# Recognition of UPF0147 protein QT00_C0002G0402 by a minibinder

The target is UPF0147 protein QT00_C0002G0402.

Target sequence: MCMQLVNNMEMDEINRLLDEINEDRTVPRNIRNLVQEAKNNLNGKQELPVRINSAISILDEVSNDSNIPIYSRTQIWNIVSMLEVMNERAKV

Starting binder sequence: HPSEEEEEEIERLIEAIMRVLDRIHELLRRLRRRIRRDPDDEDAYRTYVEFVKRFQRLAKPLSAAAKTRDPDAVRPLLREALELARDAAEALR

Modelled complex:
Amino acid sequence: MCMQLVNNMEMDEINRLLDEINEDRTVPRNIRNLVQEAKNNLNGKQELPVRINSAISILDEVSNDSNIPIYSRTQIWNIVSMLEVMNERAKV
Amino acid sequence: HPSEEEEEEIERLIEAIMRVLDRIHELLRRLRRRIRRDPDDEDAYRTYVEFVKRFQRLAKPLSAAAKTRDPDAVRPLLREALELARDAAEALR
């Protein structure tokens, strides 16, 4: 499987997970807005490492919010973990 | 129909999950800051990536188990999360 195809599959999964948070009515609206901003940055026009690090920065801020439900906080950290692994591969 | 005792146990497990996730997040953030201060330290970078990979393998099952509210599904994953936090804390010393 081509490395570009693997990255696209992981990006699609990350975007799906971000959408799940955005659609979750138990998540406060200010948090959903930040998640959407992270998604917009991740899918923007900058170089991949810039997009990844921008999204991580926003998602770290979200994960510090005490009002986010635990399963959503866990999912955000899962997303950050996926982004970090993708960022490590992009350094090569 | 979980009993009152079962409801109390799952609430304690959920609280423990929240505390462990906060601790793991803080420990990983400190490891990331160490890498940022010394980007040529390959051992620190490799250590950080390995903990991130361990958390990645744990996070999705833990989230799913927490949604089920089944203590038997949560307990083993919580134990793995505590071990990760312990190992990450040791790496920071």

All structures and binding changes described here are computed from modelled interfaces, and none is measured.

## Design 1: binder positions 32 and 59

The binder receives leucine in place of Arg32 and aspartate in place of Ala59. The starting design, which is the initial baseline, has no reliable placement on the target, so neither original residue has an assignable partner. The result is a predicted loss. The variant also lacks a dependable pose, leaving no contacts to explain the difference, and the baseline stands.

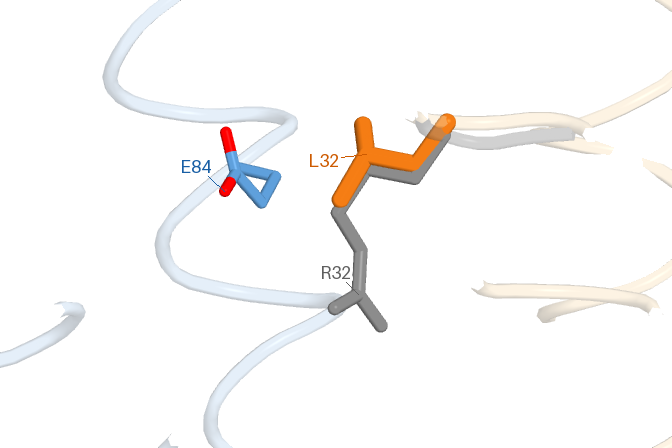
Leucine (orange) in place of Arg32 (gray) near target Glu84 (blue), with the old binder laid onto the new pose. Dashes in these pictures mark polar contacts in a single prediction; the text follows the consensus of the predictions, so the two can differ.

## Design 2: binder positions 24 and 63

Phenylalanine goes in place of Ile24 on the first helix, and leucine in place of Ser63 on the second; neither old residue has known contacts. The pair is predicted to stabilize the complex greatly and becomes the baseline. A credible pose emerges, with Leu63 against target Tyr71 and Thr74 and Phe24 making no lasting contact. Leucine plausibly supplies nonpolar surface that serine lacks, although the replacements are not tested apart.

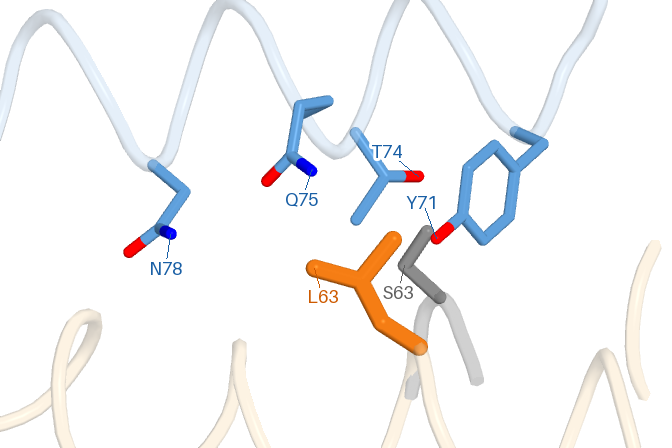
Leucine in place of Ser63, among target Tyr71, Thr74, Gln75 and Asn78.

## Design 3: binder position 62

This design has tyrosine in place of Leu62, which rests against target Thr74. The replacement is predicted to be damaging and is dropped. Tyr62 still meets Thr74, but binder Lys53 loses its salt bridge to target Glu88, and binder Gln56 leaves target Ser81. The bulkier ring may shift how the second helix lies.

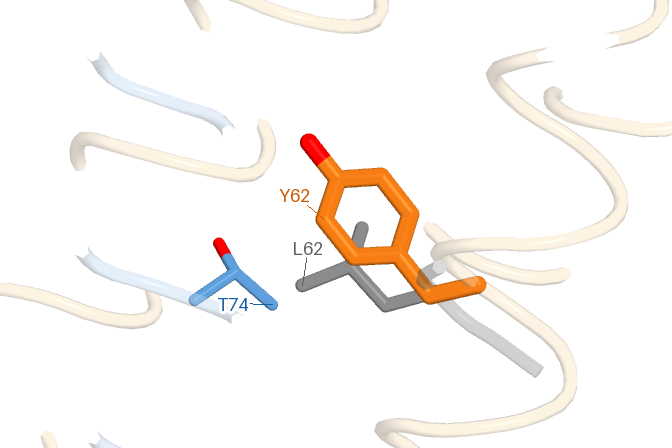
Tyrosine in place of Leu62, beside target Thr74.

## Design 4: binder position 25

Tyrosine is tried in place of His25, a first-helix residue lying against target Trp77. A predicted gain follows, and this design becomes the baseline. Tyr25 touches target Arg73 as well as Trp77. Binder Met18, Leu21 and Asp22 leave Trp77, while Met18 picks up target Tyr71 and Thr74, and binder Arg19 reaches target Ile70. The longer, hydroxyl-tipped side chain seems to seat the helix differently, spreading its contacts along the target.

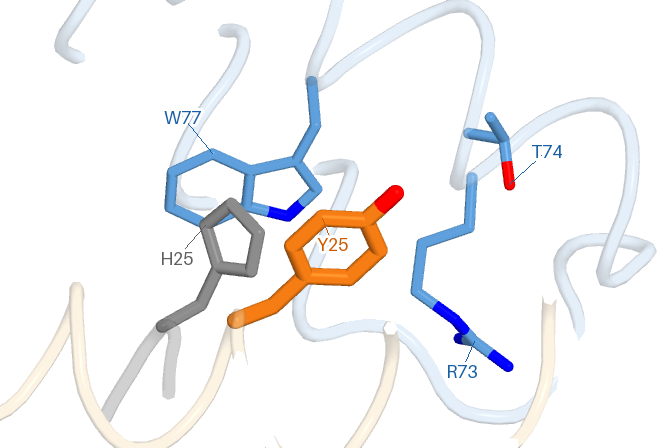
Tyrosine in place of His25, with target Arg73, Thr74 and Trp77.

## Design 5: binder positions 48 and 60

Here the binder carries methionine in place of Tyr48 and isoleucine in place of Lys60. Tyr48 packs against target Glu84 and hydrogen-bonds to it, whereas Lys60 only grazes target Glu13 and Asn78. The predicted loss is large, and neither replacement is kept. No reliable pose remains. Methionine cannot reproduce the hydroxyl's bond to a carboxylate, a likely cost, but Ile60 may contribute too.

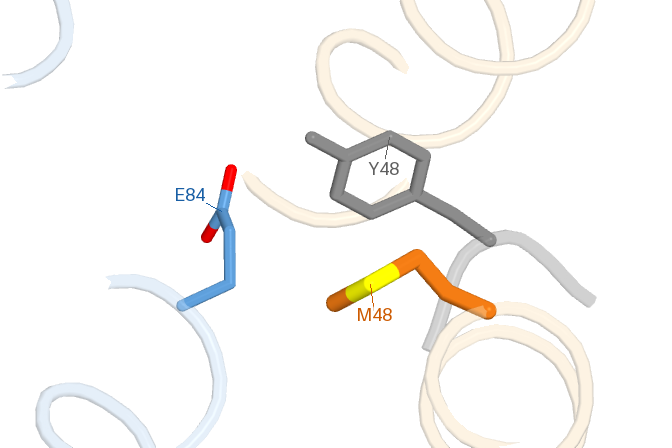
Methionine in place of Tyr48, near target Glu84.

## Design 6: binder position 32

The replacement is lysine in place of Arg32, which lies against target Asp60 and Trp77 and forms salt bridges with Asp60 and Glu84. It is predicted to destabilize the complex, so arginine stays. Lys32 preserves the salt bridges but not the packing, and binder Met18, Arg19 and Asp22 lose contacts around target Ile70 and Tyr71. Charge alone appears insufficient: arginine's flat guanidinium group also offers a surface to Trp77.

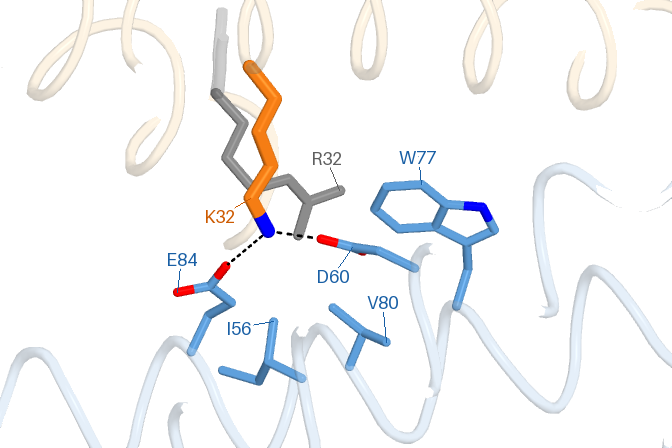
Lysine in place of Arg32, with target Asp60, Trp77 and Glu84.

## Design 7: binder positions 32 and 48

Serine in place of Arg32 is combined with glutamine in place of Tyr48. Both old residues engage target Glu84, and Arg32 also meets target Asp60 and Trp77. Together the replacements are predicted to be severely damaging, and they are discarded. The binder has no dependable placement. Shorter, neutral side chains probably leave the acidic patch poorly complemented, though their separate effects are unknown.

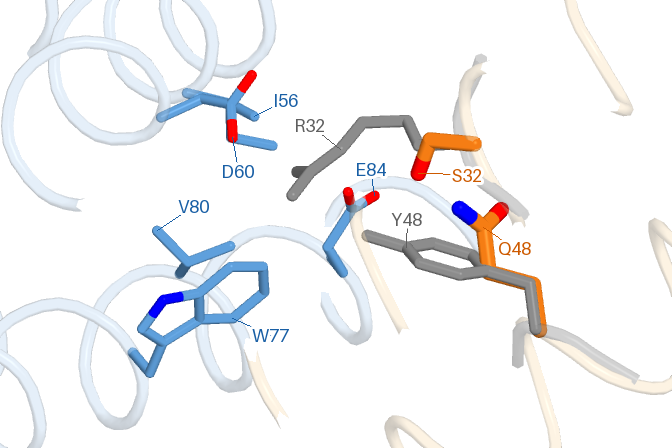
Serine in place of Arg32 and glutamine in place of Tyr48, laid onto the earlier pose near target Asp60, Trp77 and Glu84.

## Design 8: binder position 22

Alanine stands in place of Asp22, which touches target Ile70 and Arg73 and forms a salt bridge with the latter. The outcome is a predicted loss, leaving the baseline unchanged. Ala22 has no persistent partner, and binder Arg19 slips off Ile70, although binder Lys53 gains contact with target Val85. Removing the countercharge to Arg73 is the likely cause.

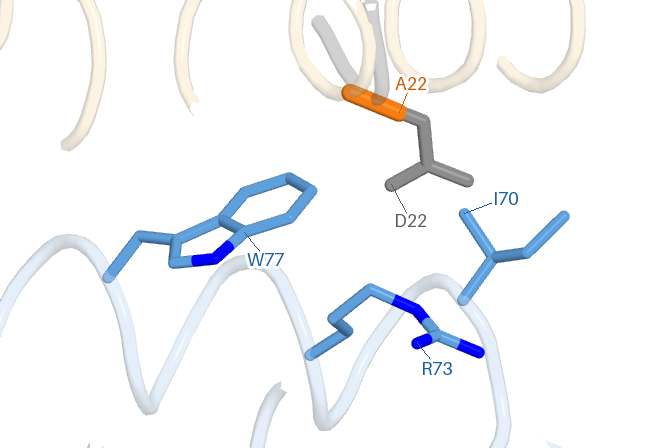
Alanine in place of Asp22, with target Ile70, Arg73 and Trp77.

## Design 9: binder position 63

This design puts lysine in place of Leu63, which now nestles among target Tyr71, Thr74, Gln75 and Asn78. It is predicted to destabilize the complex greatly and is set aside. The pose becomes unreliable. These target residues are uncharged, so enclosing an ammonium group among them would probably cost hydration without providing an ionic partner.

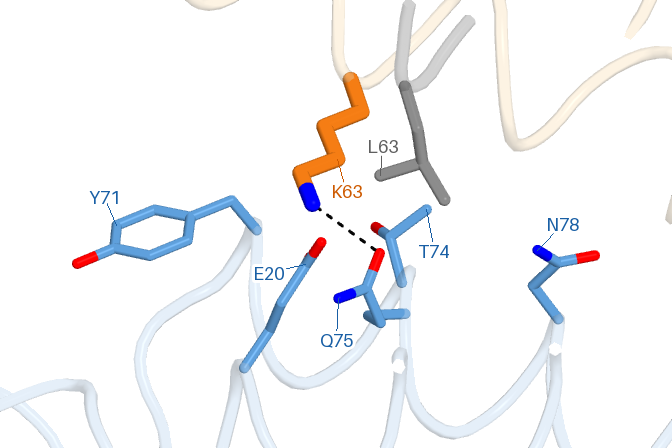
Lysine in place of Leu63, with target Glu20, Tyr71, Thr74, Gln75 and Asn78.

## Design 10: binder position 32

Tyrosine is introduced in place of Arg32, the partner of target Asp60, Trp77 and Glu84. A large predicted loss results, and arginine is retained. The variant cannot be placed with confidence. A ring might pack against Trp77, but it cannot form salt bridges; alongside the lysine result, this suggests that the site needs both charge and packing.

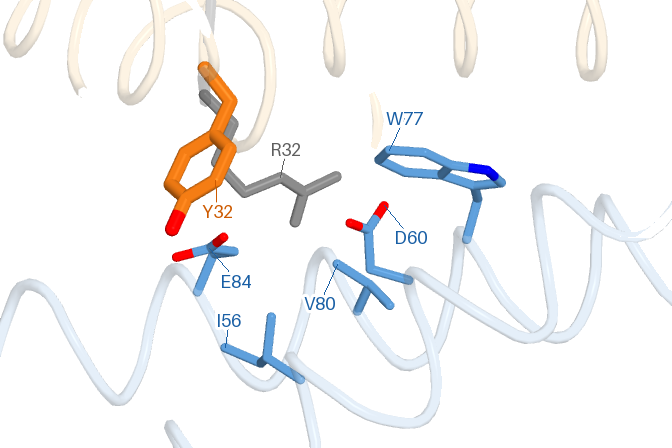
Tyrosine in place of Arg32, laid onto the earlier pose near target Asp60, Trp77 and Glu84.

## Design 11: binder position 45

On the second helix, arginine goes in place of Tyr45, which only brushes target Glu88 and Lys91. The replacement is predicted to be advantageous and enters the baseline. Arg45 forms a salt bridge with Glu88. That attraction apparently outweighs both the nearby positive charge of Lys91 and the lost packing between binder Asp22 and target Ile70.

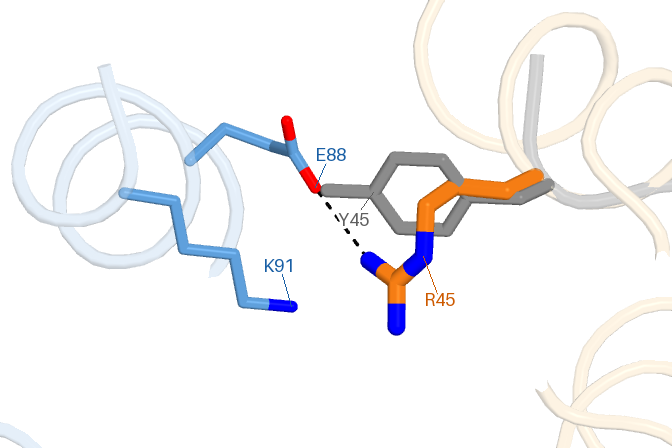
Arginine in place of Tyr45, with target Glu88 and Lys91.

## Design 12: binder position 14

The binder now has leucine in place of Ile14, a first-helix residue with no regular target contact. The predicted loss is large, so isoleucine remains. Leu14 skims target Ile70 and binder Leu62 gains target Thr74, but binder Met18 loses target Tyr71 and Thr74, and binder Arg19 loses Ile70. The altered branching may disturb packing within the binder, though the contacts do not establish this.

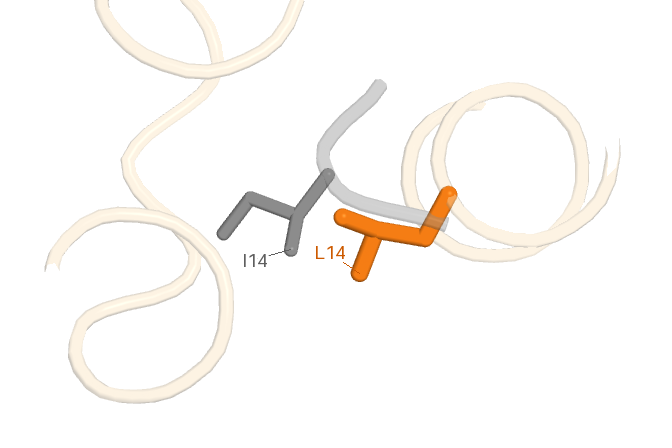
Leucine in place of Ile14, with no target residue close enough to be drawn.

## Design 13: binder position 22

Alanine in place of Asp22 is tried on the updated baseline, where the aspartate's contact is its salt bridge to target Arg73. This time it is predicted to be severely damaging, and it is not kept. Ala22 touches target Trp77, while binder Tyr25 leaves Arg73 and binder Leu28 leaves Trp77. New hydrogen bonds, from Tyr25 to target Asp60 and from binder Arg29 to target Asn64, do not compensate. The salt bridge may help hold the first helix in register.

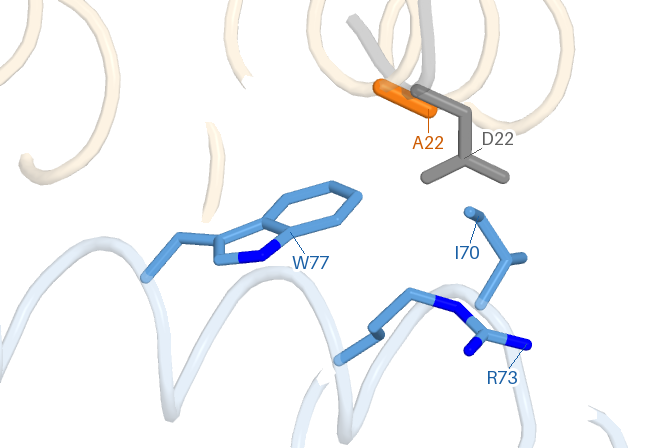
Alanine in place of Asp22 on the updated baseline, with target Ile70, Arg73 and Trp77.

## Design 14: binder position 63

Lysine in place of Leu63 also returns, with the leucine still contacting target Tyr71, Thr74, Gln75 and Asn78. Again the predicted loss is large, and leucine stays. Lys63 gives up that packing and approaches the like charge of target Arg16. Hydrogen bonds form elsewhere, but binder Tyr25 and Leu28 lose target Arg73 and Trp77, respectively. Repulsion probably adds to the cost of vacating the uncharged site.

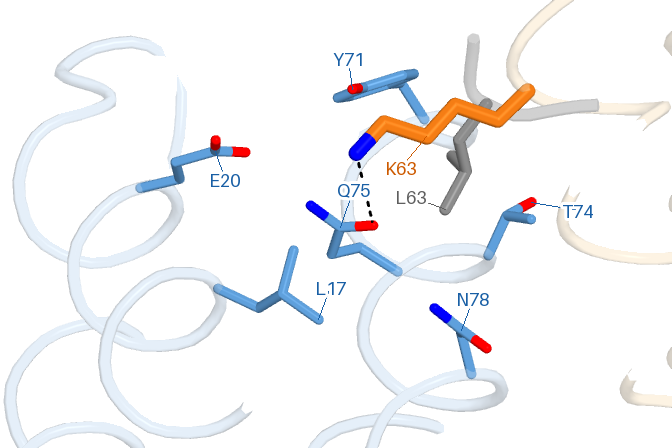
Lysine in place of Leu63 on the updated baseline, with target Glu20, Tyr71, Thr74, Gln75 and Asn78.

## Design 15: binder positions 45 and 49

This design pairs asparagine in place of Arg45 with proline in place of Val49. Arg45 forms a salt bridge with target Glu88 near target Lys91, and Val49 lies against Glu88. The combination is predicted to destabilize the complex and is dropped. Pro49 still touches Glu88, but Asn45 has no consistent partner, and binder Tyr25, Leu28 and Arg29 lose some packing. Either the missing charge or proline's disruption of helical hydrogen bonding could be responsible.

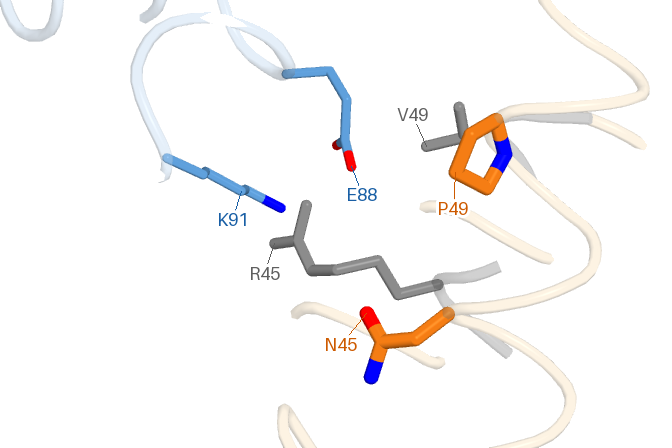
Asparagine in place of Arg45 and proline in place of Val49, with target Glu88 and Lys91.

## Design 16: binder positions 53 and 67

Proline in place of Lys53 accompanies arginine in place of Lys67. Lys53 makes only glancing contact with target Val85, while Lys67 forms a salt bridge with target Glu20. A large predicted loss leaves the baseline as it is. No trustworthy pose is found. Arginine conserves the charge, making a mid-helix proline the likelier cause, but neither replacement is isolated.

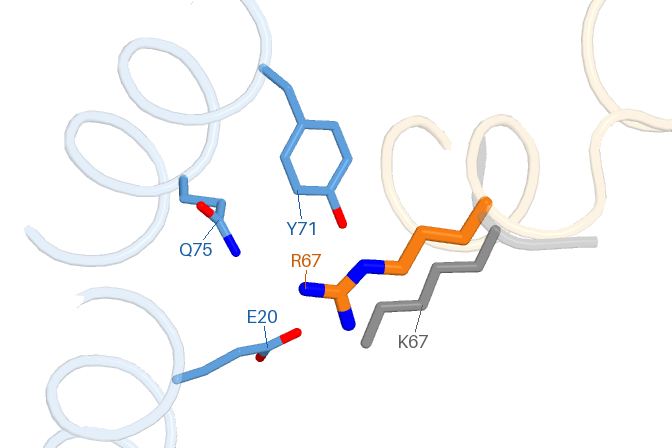
Arginine in place of Lys67, laid onto the earlier pose near target Glu20, Tyr71 and Gln75.

## Design 17: binder position 15

Asparagine goes in place of Glu15, which lightly touches target Ile70. The replacement is predicted to be tolerated, with essentially no change, and the baseline keeps glutamate. Asn15 touches Ile70 just as lightly, though binder Met18 loses target Thr74. With no ionic partner on the target, this peripheral charge appears dispensable.

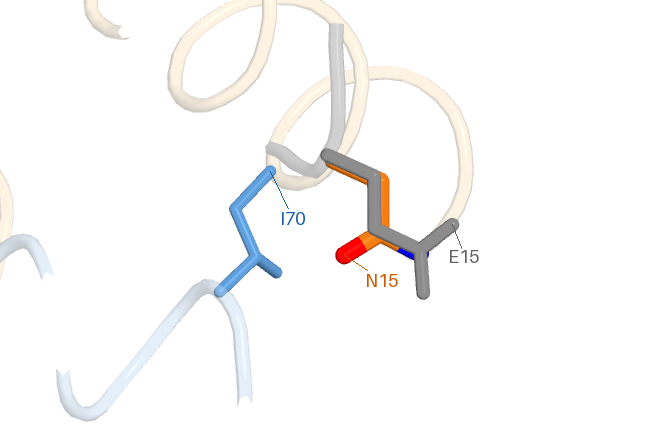
Asparagine in place of Glu15, near target Ile70.

## Design 18: binder position 25

The replacement is phenylalanine in place of Tyr25, which lies against target Arg73 and Trp77. It is predicted to be severely damaging, and tyrosine stays. Phe25 retains Trp77 but loses Arg73. Binder Met18 leaves target Tyr71 and Thr74, and binder Arg19 leaves target Ile70, although binder Arg29 gains a hydrogen bond to target Asn64. Tyrosine's hydroxyl evidently matters, perhaps through reach or polarity, since it shows no hydrogen bond to the target in the baseline.

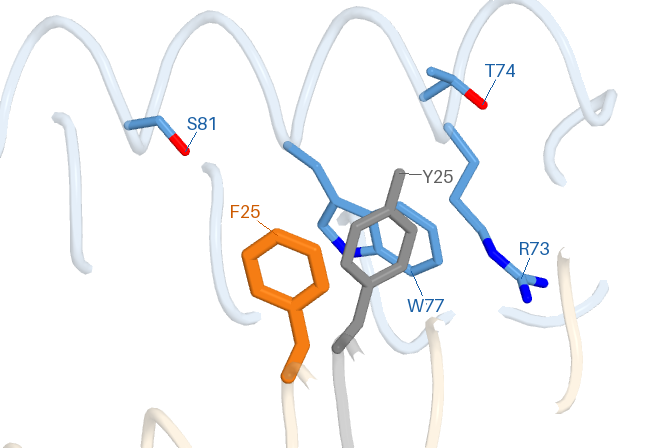
Phenylalanine in place of Tyr25, with target Arg73, Thr74, Trp77 and Ser81.

## The resulting binder

Design 11 is the best overall, carrying Phe24, Tyr25, Arg45 and Leu63. It shows a large predicted gain over the start and has a confidently modelled interface.

Final binder sequence: HPSEEEEEEIERLIEAIMRVLDRFYELLRRLRRRIRRDPDDEDARRTYVEFVKRFQRLAKPLLAAAKTRDPDAVRPLLREALELARDAAEALR

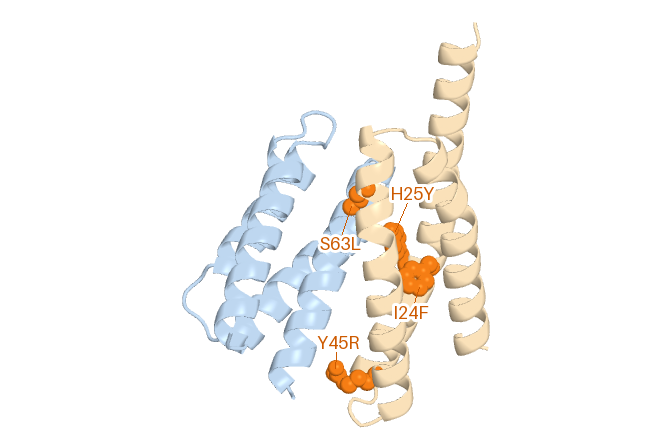
The final complex, with the target pale blue, the binder pale orange and side chains that differ from the start as orange spheres.

## What the target asks of a binder

The predictions favor two helices that combine close packing with complementary charges. Binder position 63 suits nonpolar leucine, set among target Tyr71, Thr74, Gln75 and Asn78. Position 25 favors tyrosine over histidine or phenylalanine against target Arg73 and Trp77. Binder Met18 covers target Ile70, Tyr71 and Thr74, and binder Leu28 and Phe55 add packing on Trp77, although these three are never varied.

Among charged positions, the predictions favor aspartate at 22 for target Arg73, arginine at 32 for target Asp60, Glu84 and Trp77, and arginine at 45 for target Glu88. Binder Tyr48 hydrogen-bonds to Glu84, and binder Arg29 and Lys67 pair with target Asp60 and Glu20, respectively, but their individual contributions are not isolated.

The predictions disfavor lysine at binder position 63, alanine at 22, lysine or tyrosine at 32, and tyrosine at 62. Both designs with proline in the second helix show predicted losses, each alongside another replacement. Sparse contact is no guarantee of freedom: position 15 accepts asparagine, yet its neighbour at 14 strongly favors isoleucine over leucine.